Reading an antibody interface on a bacterial imine deaminase

The target is a bacterial reactive intermediate/imine deaminase: MTCRDKTIIKADQAPLPIGPYSAATAGGPFVFTAGQLGIDPKTGNLVEGGVEAETRQALMNLGAILEAGNSCYENVVKTTVFLRDINDFARMNAVYGEFFSENPPARSAVQVAALPKNGAVEIEAIALTNKS

The starting design is an antibody Fv: VH: QVQLQQSGPRLVRPSQTLSLTCAISGDSISNIWSSWSWIRQSPSRGLEWLGRTFYIFKWKNDYAVSVKSRITVNPDTSRNQFTLQLNSVTPEDTALYYCARAGVDEGLGDHAFGYWGQGTLVTVSS VL: QSALTQPASVSGSPGQSITISCTGTSSINIGDTVVSWYQQHPDKAPKVLLYEADKRASGVSSRFSGSKSGNTASLTISGLQAEDQADYHCSSFSGTTGFVFGGGTKLTVL

This is the structural model for those sequences.
């Protein structure tokens, strides 16, 4: 018996996984990304500058993963935004809107008790693959 | 160190197009961490943001509602500069025009203007 | 009229603390925006003091502090000095409004 129709996506321009997970996986027409923190892929550390800087880096990491998965920001259909502090929503949203301005994806945004590396924000995405 | 140098005419006749250029040194216009704005200042209206251009894997623009029908902000990557075009000007467009950079830098957030051009006083009259 | 309301002028004596308010209008709820503050001396471009409502830009004295609550952001200058005499501008940003500046406040040091 063989499992089928799952592709493992590796992205050289995004942070390397530090545990038992993939940067993204694909099944059917969809790409599913791991949640992305505001980690600089070159240093492995959170960027300085607070929630806005972390949001920008997280979305850049998502972009690299989407590209590796034969997708793009415009093909994202759903995002989930995890905030350490819901009072940072305006700060996150100010940056997020620059990446998802036209026909934005469906979104959930929620406060969590903590994030890895004491991050302020984590973002995951579900996207369509580009047509061949 | 980032510097912004403005150029362009200081007198424009009503109904014509106001055009200004902002040359960038010490940063790239394609830097995903930065955005490039035009802001004007007049005694009657104070500071007024007009619009911006920025690059996130493709070029994007945002414009103030008050000028959206008349404004274009264009990047020029080969010259590392960006331009303002404001069509159909009237004497109410007379102002001191600045270009400015917003973006993450040492001790700055994404939506604060840390670097400003020298300013260009543009008069609109016949 | 500006979509953000600031007092036209404020004055104080050296060593005192003063506060400049920036209040949203019916078209802008400051709580939903990212706020910055700028100092402008005569014939000069504005200089950023605060970003994200309460964070100081690099090289800005700790005498400058900020807060945001409800529909109002505030800039506080403690230990007022003669060189603080300038115009002060607030700004807000959101994806729906873009950047919007207040009308400006002239600070006079007595």
């Amino acid at each position: 018996m063989t499992c089928r129709d799952k592709t493992i996506i590796k992205a050289d321009q995004a942070p390397l996984p530090i545990g038992p997970y993939s940067a993204a996986t694909a099944g059917g027409p969809f790409v599913f990304t791991a949640g992305q923190l505001g980690i600089d892929p070159k240093t492995g550390n959170l960027v300085e500058g607070g929630v806005e800087a972390e949001t920008r880096q997280a979305l850049m990491n998502l972009g690299a993963i989407l590209e590796a998965g034969n997708s793009c920001y415009e093909n994202v259909v759903k995002t989930t935004v995890f905030l350490r502090d819901i009072n940072d929503f305006a700060r996150m949203n100010a940056v997020y809107g620059e990446f998802f301005s036209e026909n934005p994806p469906a979104r959930s945004a929620v406060q969590v008790a903590a994030l890895p590396k004491n991050g302020a924000v984590e973002i995951e995405a579900i996207a369509l693959t580009n047509k061949s | 160190q980032v510097q912004l140098q403005q150029s362009g005419p200081r007198l424009v006749r009503p109904s014509q197009t106001l055009s200004l250029t902002c040359a960038i040194s010490g940063d790239s216009i394609s830097n995903i961490w930065s955005s490039w704005s035009w802001i004007r200042q007049s005694p009657s209206r104070g500071l007024e943001w007009l619009g911006r251009t920025f690059y996130i894997f493709k070029w994007k623009n945002d414009y103030a509602v008050s000028v959206k029908s008349r404004i274009t902000v264009n990047p020029d990557t080969s010259r590392n500069q960006f331009t303002l075009q404001l069509n159909s000007v009237t004497p109410e467009d007379t102002a001191l025009y600045y270009c400015a950079r917003a973006g993450v830098d040492e001790g700055l957030g994404d939506h604060a203007f840390g670097y400003w051009g020298q300013g260009t006083l543009v008069t609109v009259s016949s | 009229q500006s979509a953000l309301t600031q007092p036209a002028s404020v004055s104080g004596s050296p060593g005192q603390s003063i506060t400049i308010s920036c209040t949203g209008t019916s078209s802008i709820n400051i709580g939903d925006t990212v706020v910055s503050w700028y100092q402008q001396h005569p014939d000069k471009a504005p200089k950023v003091l605060l970003y994200e409502a309460d964070k100081r830009a690099s090289g800005v004295s700790s005498r400058f502090s900020g807060s945001k609550s409800g529909n109002t952001a505030s800039l506080t200058i403690s230990g007022l000095q003669a060189e603080d005499q300038a115009d002060y501008h607030c700004s807000s940003f959101s994806g729906t409004t873009g950047f919007v500046f207040g009308g400006g406040t002239k600070l006079t040091v007595l």

Nothing here was measured: both structures and outcomes come from computational prediction. HC and LC mark the binder's heavy and light chains, and numbering runs sequentially along each chain rather than by an antibody scheme.

The starting design sits on a largely helical face. In CDR-H1, HC I32 and W33 cover target M60 and its neighbors. CDR-H2 lies over target Y73, E98 and F99, with salt bridges from HC R52 to target E98 and HC K58 to target E74. CDR-H3 reaches target E52, R56, A94 and V95, while the light chain meets target R91 and A94. Each variant is compared with the reference, the best design up to that point.

1. In silico, HC I32L with LC F93L should sharply lower affinity. In the reference, HC I32 rests against target M60 and F99 and makes a backbone hydrogen bond to target R56, while LC F93 in CDR-L3 covers target A94. The variant cannot be placed reliably, so its contacts are unknown. Both edits keep hydrophobic character, which suggests that shape matters at one or both sites. Neither is kept.

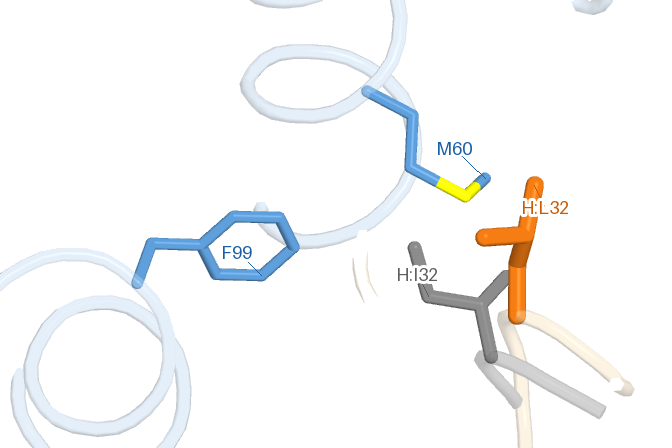
HC I32L beside target M60 and F99, with the old side chain in gray, the new one in orange and target residues in blue. In every panel, a dashed line is a polar contact in that particular model; the discussion ignores those that don't recur across predictions.

2. The modeled complex suggests that LC T33I greatly loosens binding. This CDR-L1 threonine only grazes target A90, and with isoleucine the model finds no dependable binding arrangement. The extra bulk or lost hydroxyl may disturb the loop, but so faint a contact does not explain the loss. The starting design remains the reference.

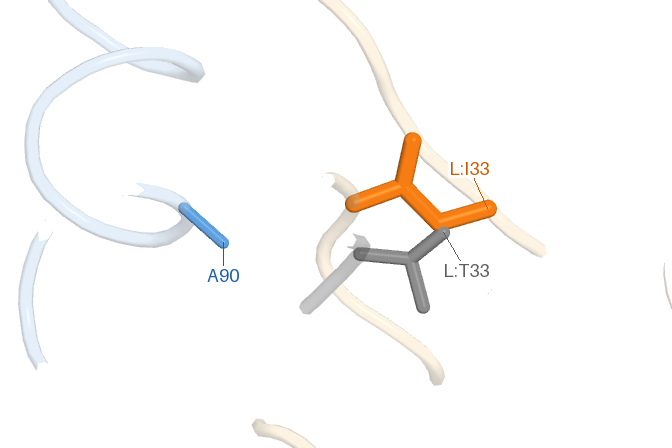
LC T33I near target A90.

3. Introducing HC H111F is predicted to raise affinity. The CDR-H3 histidine hydrogen-bonds to target E52 and E98 and touches target A94 and V95. Phenylalanine gives up the hydrogen bonds and lies against all of these residues. Glutamate has a nonpolar stretch beneath its charged tip, so this acid-rimmed patch plausibly suits a hydrophobic ring. Although LC K55 now sits near the like-charged target R91, the variant becomes the reference.

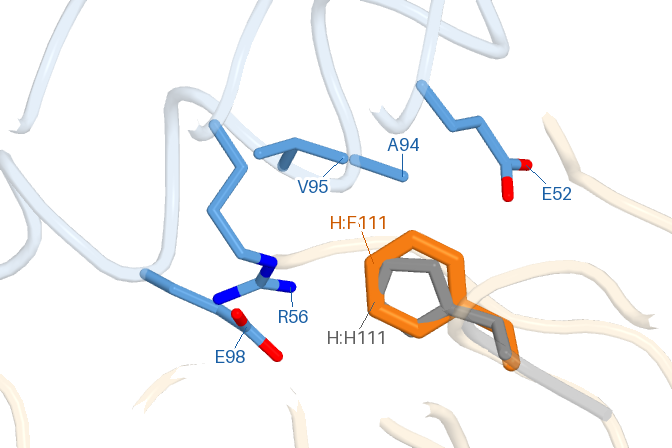
HC H111F among target E52, R56, A94, V95 and E98.

4. Note that LC G31K is expected to weaken the complex severely. The CDR-L1 glycine lies at the fringe of target A90, and the variant's placement is too uncertain to read contacts from. Glycine permits tight spacing and unusual backbone angles, either of which lysine might disrupt. The edit is dropped.

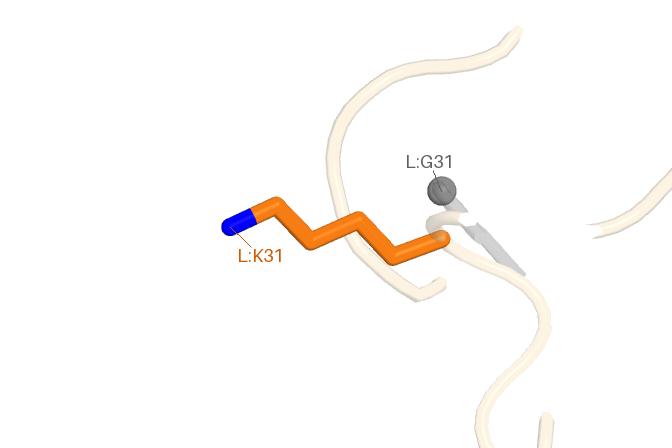
LC G31K, with no target residue close enough to be drawn.

5. Following HC F57Y and HC D110G, the target should be bound better than by the reference. In CDR-H2, HC Y57 keeps the contact with target Y73, adds target E74 and F99, and hydrogen-bonds to the latter's backbone. In CDR-H3, removing the aspartate sacrifices a salt bridge to target R56 but takes a negative charge away from target E52, while preserving the backbone hydrogen bond there. Elsewhere, HC K60 gains a hydrogen bond to target S101 and HC R52 loses packing against target E98. The added hydroxyl, reduced repulsion or both could be responsible, and both edits carry forward.

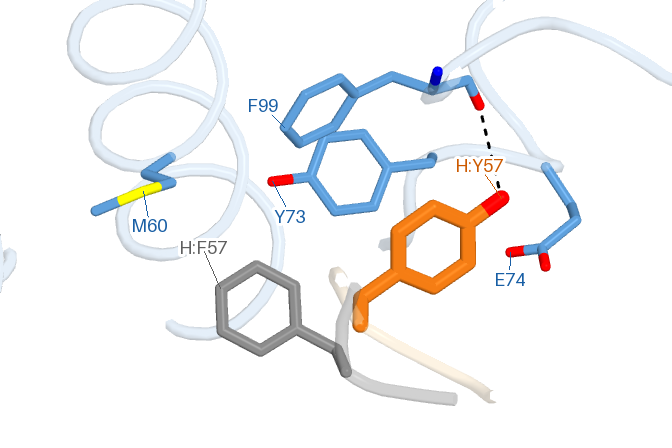
HC F57Y with target M60, Y73, E74 and F99.

6. In silico, HC E106K with LC F93Y should raise affinity. Position HC 106 in CDR-H3 has no lasting target contact with either side chain, and LC Y93 covers target A94 as phenylalanine does. HC L108 now meets target G49, while HC W33 leaves target M60 and HC G110 loses its bond to target E52. A more positive loop may suit this glutamate-rich face, but the contacts offer no clear explanation. The pair joins the reference.

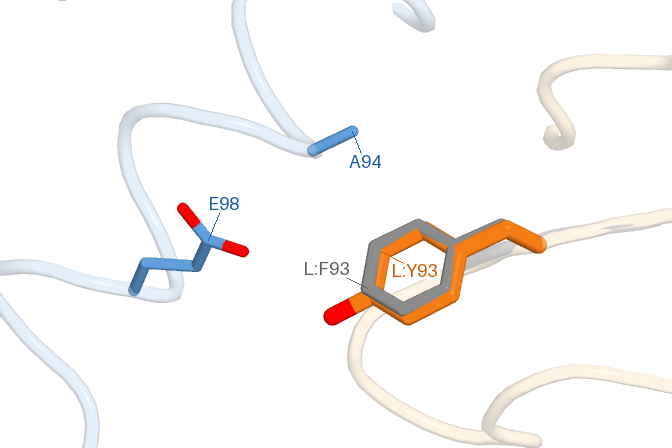
LC F93Y beside target A94 and E98.

7. The modeled complex suggests that HC F54N with LC E52N loosens binding. In CDR-H2, HC F54 leans on target E98, which the smaller asparagine hardly reaches. In CDR-L2, LC N52 replaces a like-charge approach to target E52 with a hydrogen bond, but forfeits the salt bridge to target R91. HC F111 also loses contact with target E52, and gains at HC I32, W33 and G109 do not compensate. Either the ring or the salt bridge may be the costlier loss, and neither edit is kept.

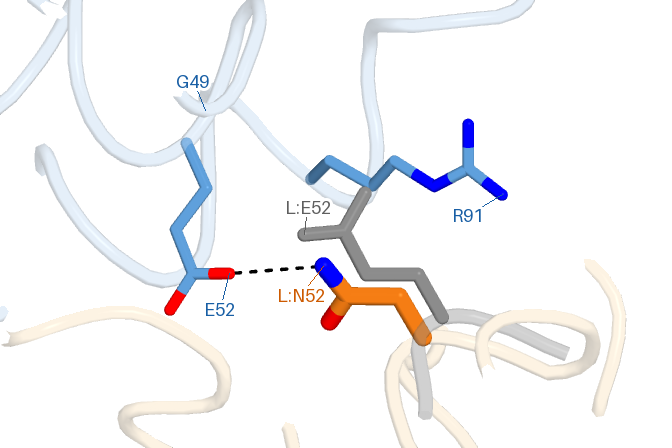
LC E52N with target G49, E52 and R91.

8. Introducing HC L108G raises the predicted affinity. The CDR-H3 leucine presses against target G49, whereas glycine only skims it. HC G110 regains its backbone hydrogen bond to target E52, although HC Y57 loses packing against target E74. A smaller, more flexible residue may let the loop settle against the helix. This variant becomes the reference.

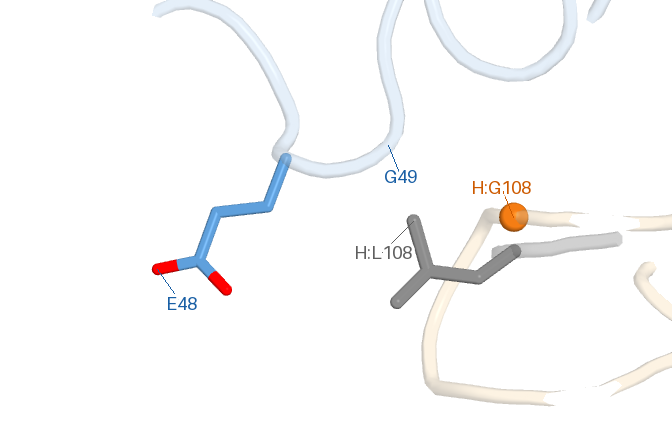
HC L108G near target E48 and G49.

9. HC G110Y is expected to weaken the complex. Tyrosine retains glycine's backbone hydrogen bond to target E52 and adds packing against target E52, A53 and R56, so the contacts alone do not explain the result. The ring may strain the loop or shield charged groups from water. More contact need not mean a better design, and glycine stays.

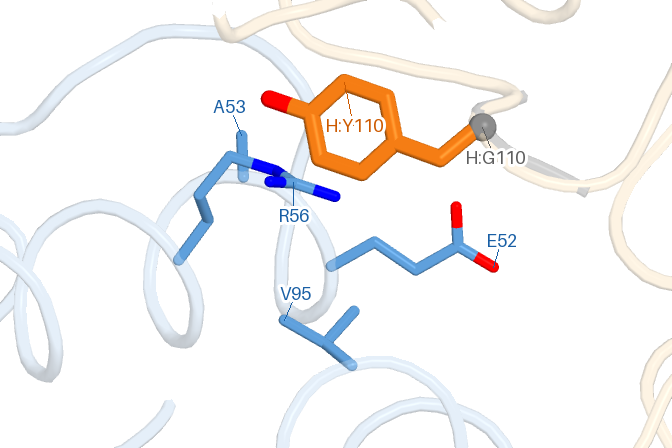
HC G110Y among target E52, A53, R56 and V95.

10. Following HC F111L, the target is predicted to be bound less well. Leucine still touches target E52 and A94 but loses target V95 and E98. Nearby, HC R52 replaces HC I56 in packing against target E98, HC K60 bonds to the backbone of target F99, and LC K55 is no longer close to target R91. Hydrophobicity alone seems insufficient, as the broad phenyl ring probably spans this patch better. Phenylalanine stays.

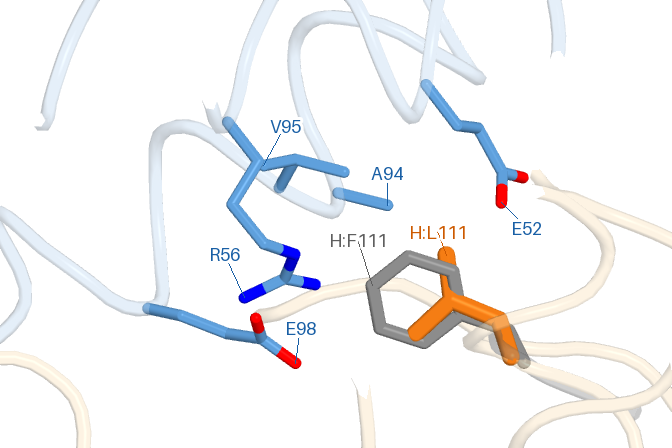
HC F111L among target E52, R56, A94, V95 and E98.

11. In silico, HC G108Y with LC Y93M should lower affinity. Where glycine makes little contact, HC Y108 lies against target E48 and G49 and hydrogen-bonds to the former. LC M93 loses the steady contact with target A94, while HC K60 gains a bond to the backbone of target F99. Renewed bulk at HC 108 and loss of the LC 93 ring are both plausible causes. The reference stands.

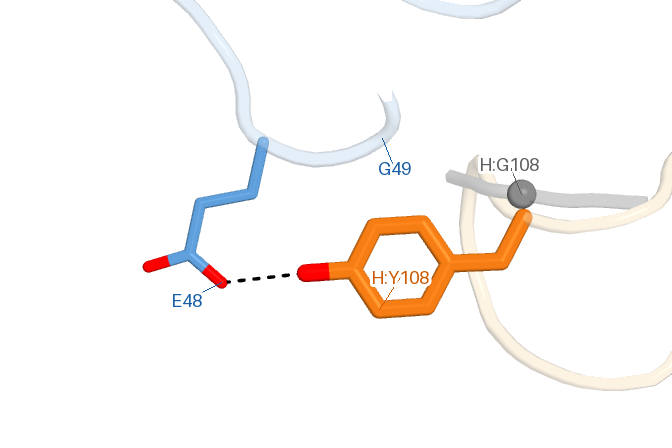
HC G108Y beside target E48 and G49.

12. The modeled complex suggests that LC D32Y with LC D54E leaves binding about the same. In CDR-L1, either residue at LC 32 merely brushes target A90. In CDR-L2, the longer LC E54 forms a salt bridge with target R91, which aspartate scarcely reaches. Such a bridge may only repay the cost of displacing water, or the edits may offset each other. Neither carries forward.

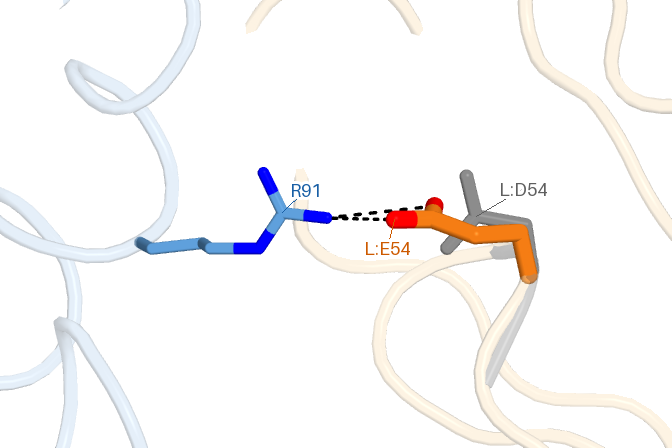
LC D54E near target R91.

13. Introducing HC G107D with LC Y93A is predicted to lower affinity greatly. HC G107 in CDR-H3 sits lightly by target E48, G49 and A53, and LC Y93 covers target A94. Neither replacement holds a lasting contact. Aspartate may be repelled by target E48 or distort the loop, and alanine is probably too short to replace the ring, but the effects cannot be separated. Both edits are dropped.

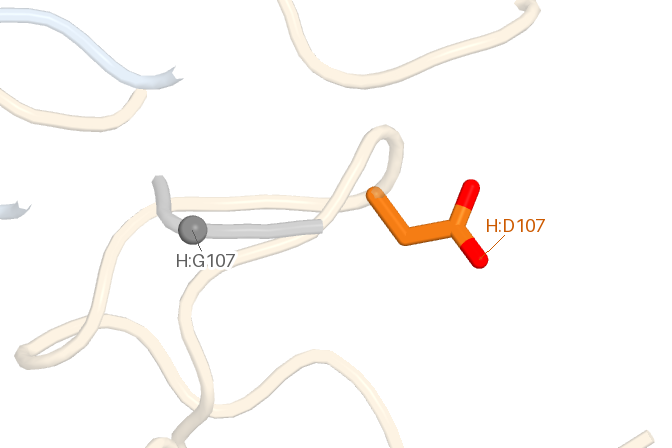
HC G107D, with the old binder laid onto the new pose and no target residue close enough to be drawn.

14. Note that HC F54M with LC D32E is expected to leave the complex about as stable. Methionine preserves phenylalanine's packing against target E98, and LC 32 stays at the margin of target A90. A sizable nonpolar side chain may therefore suffice at HC 54. The reference is unchanged.

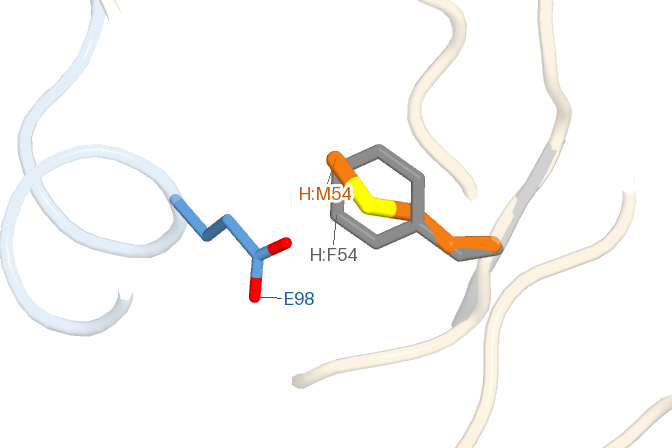
HC F54M beside target E98.

The best design overall is variant 8, which carries HC F57Y, E106K, L108G, D110G and H111F together with LC F93Y. Its interface is modeled with confidence, and it is predicted to bind far better than the start.

Its sequence is: VH: QVQLQQSGPRLVRPSQTLSLTCAISGDSISNIWSSWSWIRQSPSRGLEWLGRTFYIYKWKNDYAVSVKSRITVNPDTSRNQFTLQLNSVTPEDTALYYCARAGVDKGGGGFAFGYWGQGTLVTVSS VL: QSALTQPASVSGSPGQSITISCTGTSSINIGDTVVSWYQQHPDKAPKVLLYEADKRASGVSSRFSGSKSGNTASLTISGLQAEDQADYHCSSYSGTTGFVFGGGTKLTVL

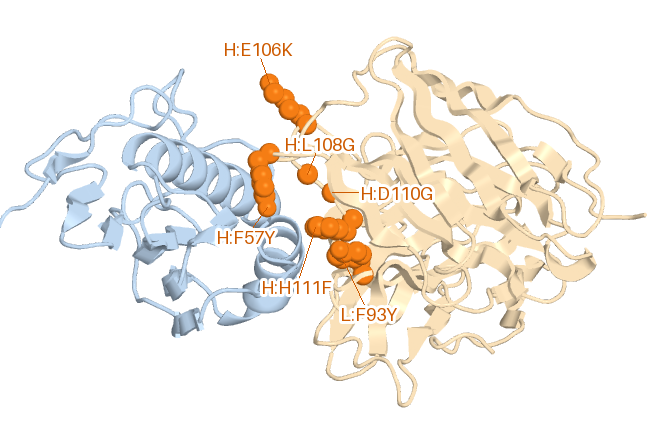
The whole final complex, with the target in pale blue, the binder in pale orange and side chains that differ from the start as orange spheres.

Against this target, the predictions favor phenylalanine at HC 111, spanning target E52, A94, V95 and E98, with glycines at HC 108 and 110. Single edits support these choices. Around them, hydrophobic HC I32, W33 and I56 cover target M60, A53, R56 and F99, and a sizable nonpolar residue at HC 54 meets target E98. Complementary charges pair HC R52 with target E98, HC K58 with target E74 and LC E52 with target R91. Tyrosine at HC 57, lysine at HC 106 and an aromatic ring at LC 93 also appear favored, though only in paired edits.

The predictions disfavor bulk at HC 108 and 110, lysine at LC 31 and isoleucine at LC 33. Less certainly, they disfavor leucine at HC 32 and acidic CDR-H3 residues near target E48 and E52.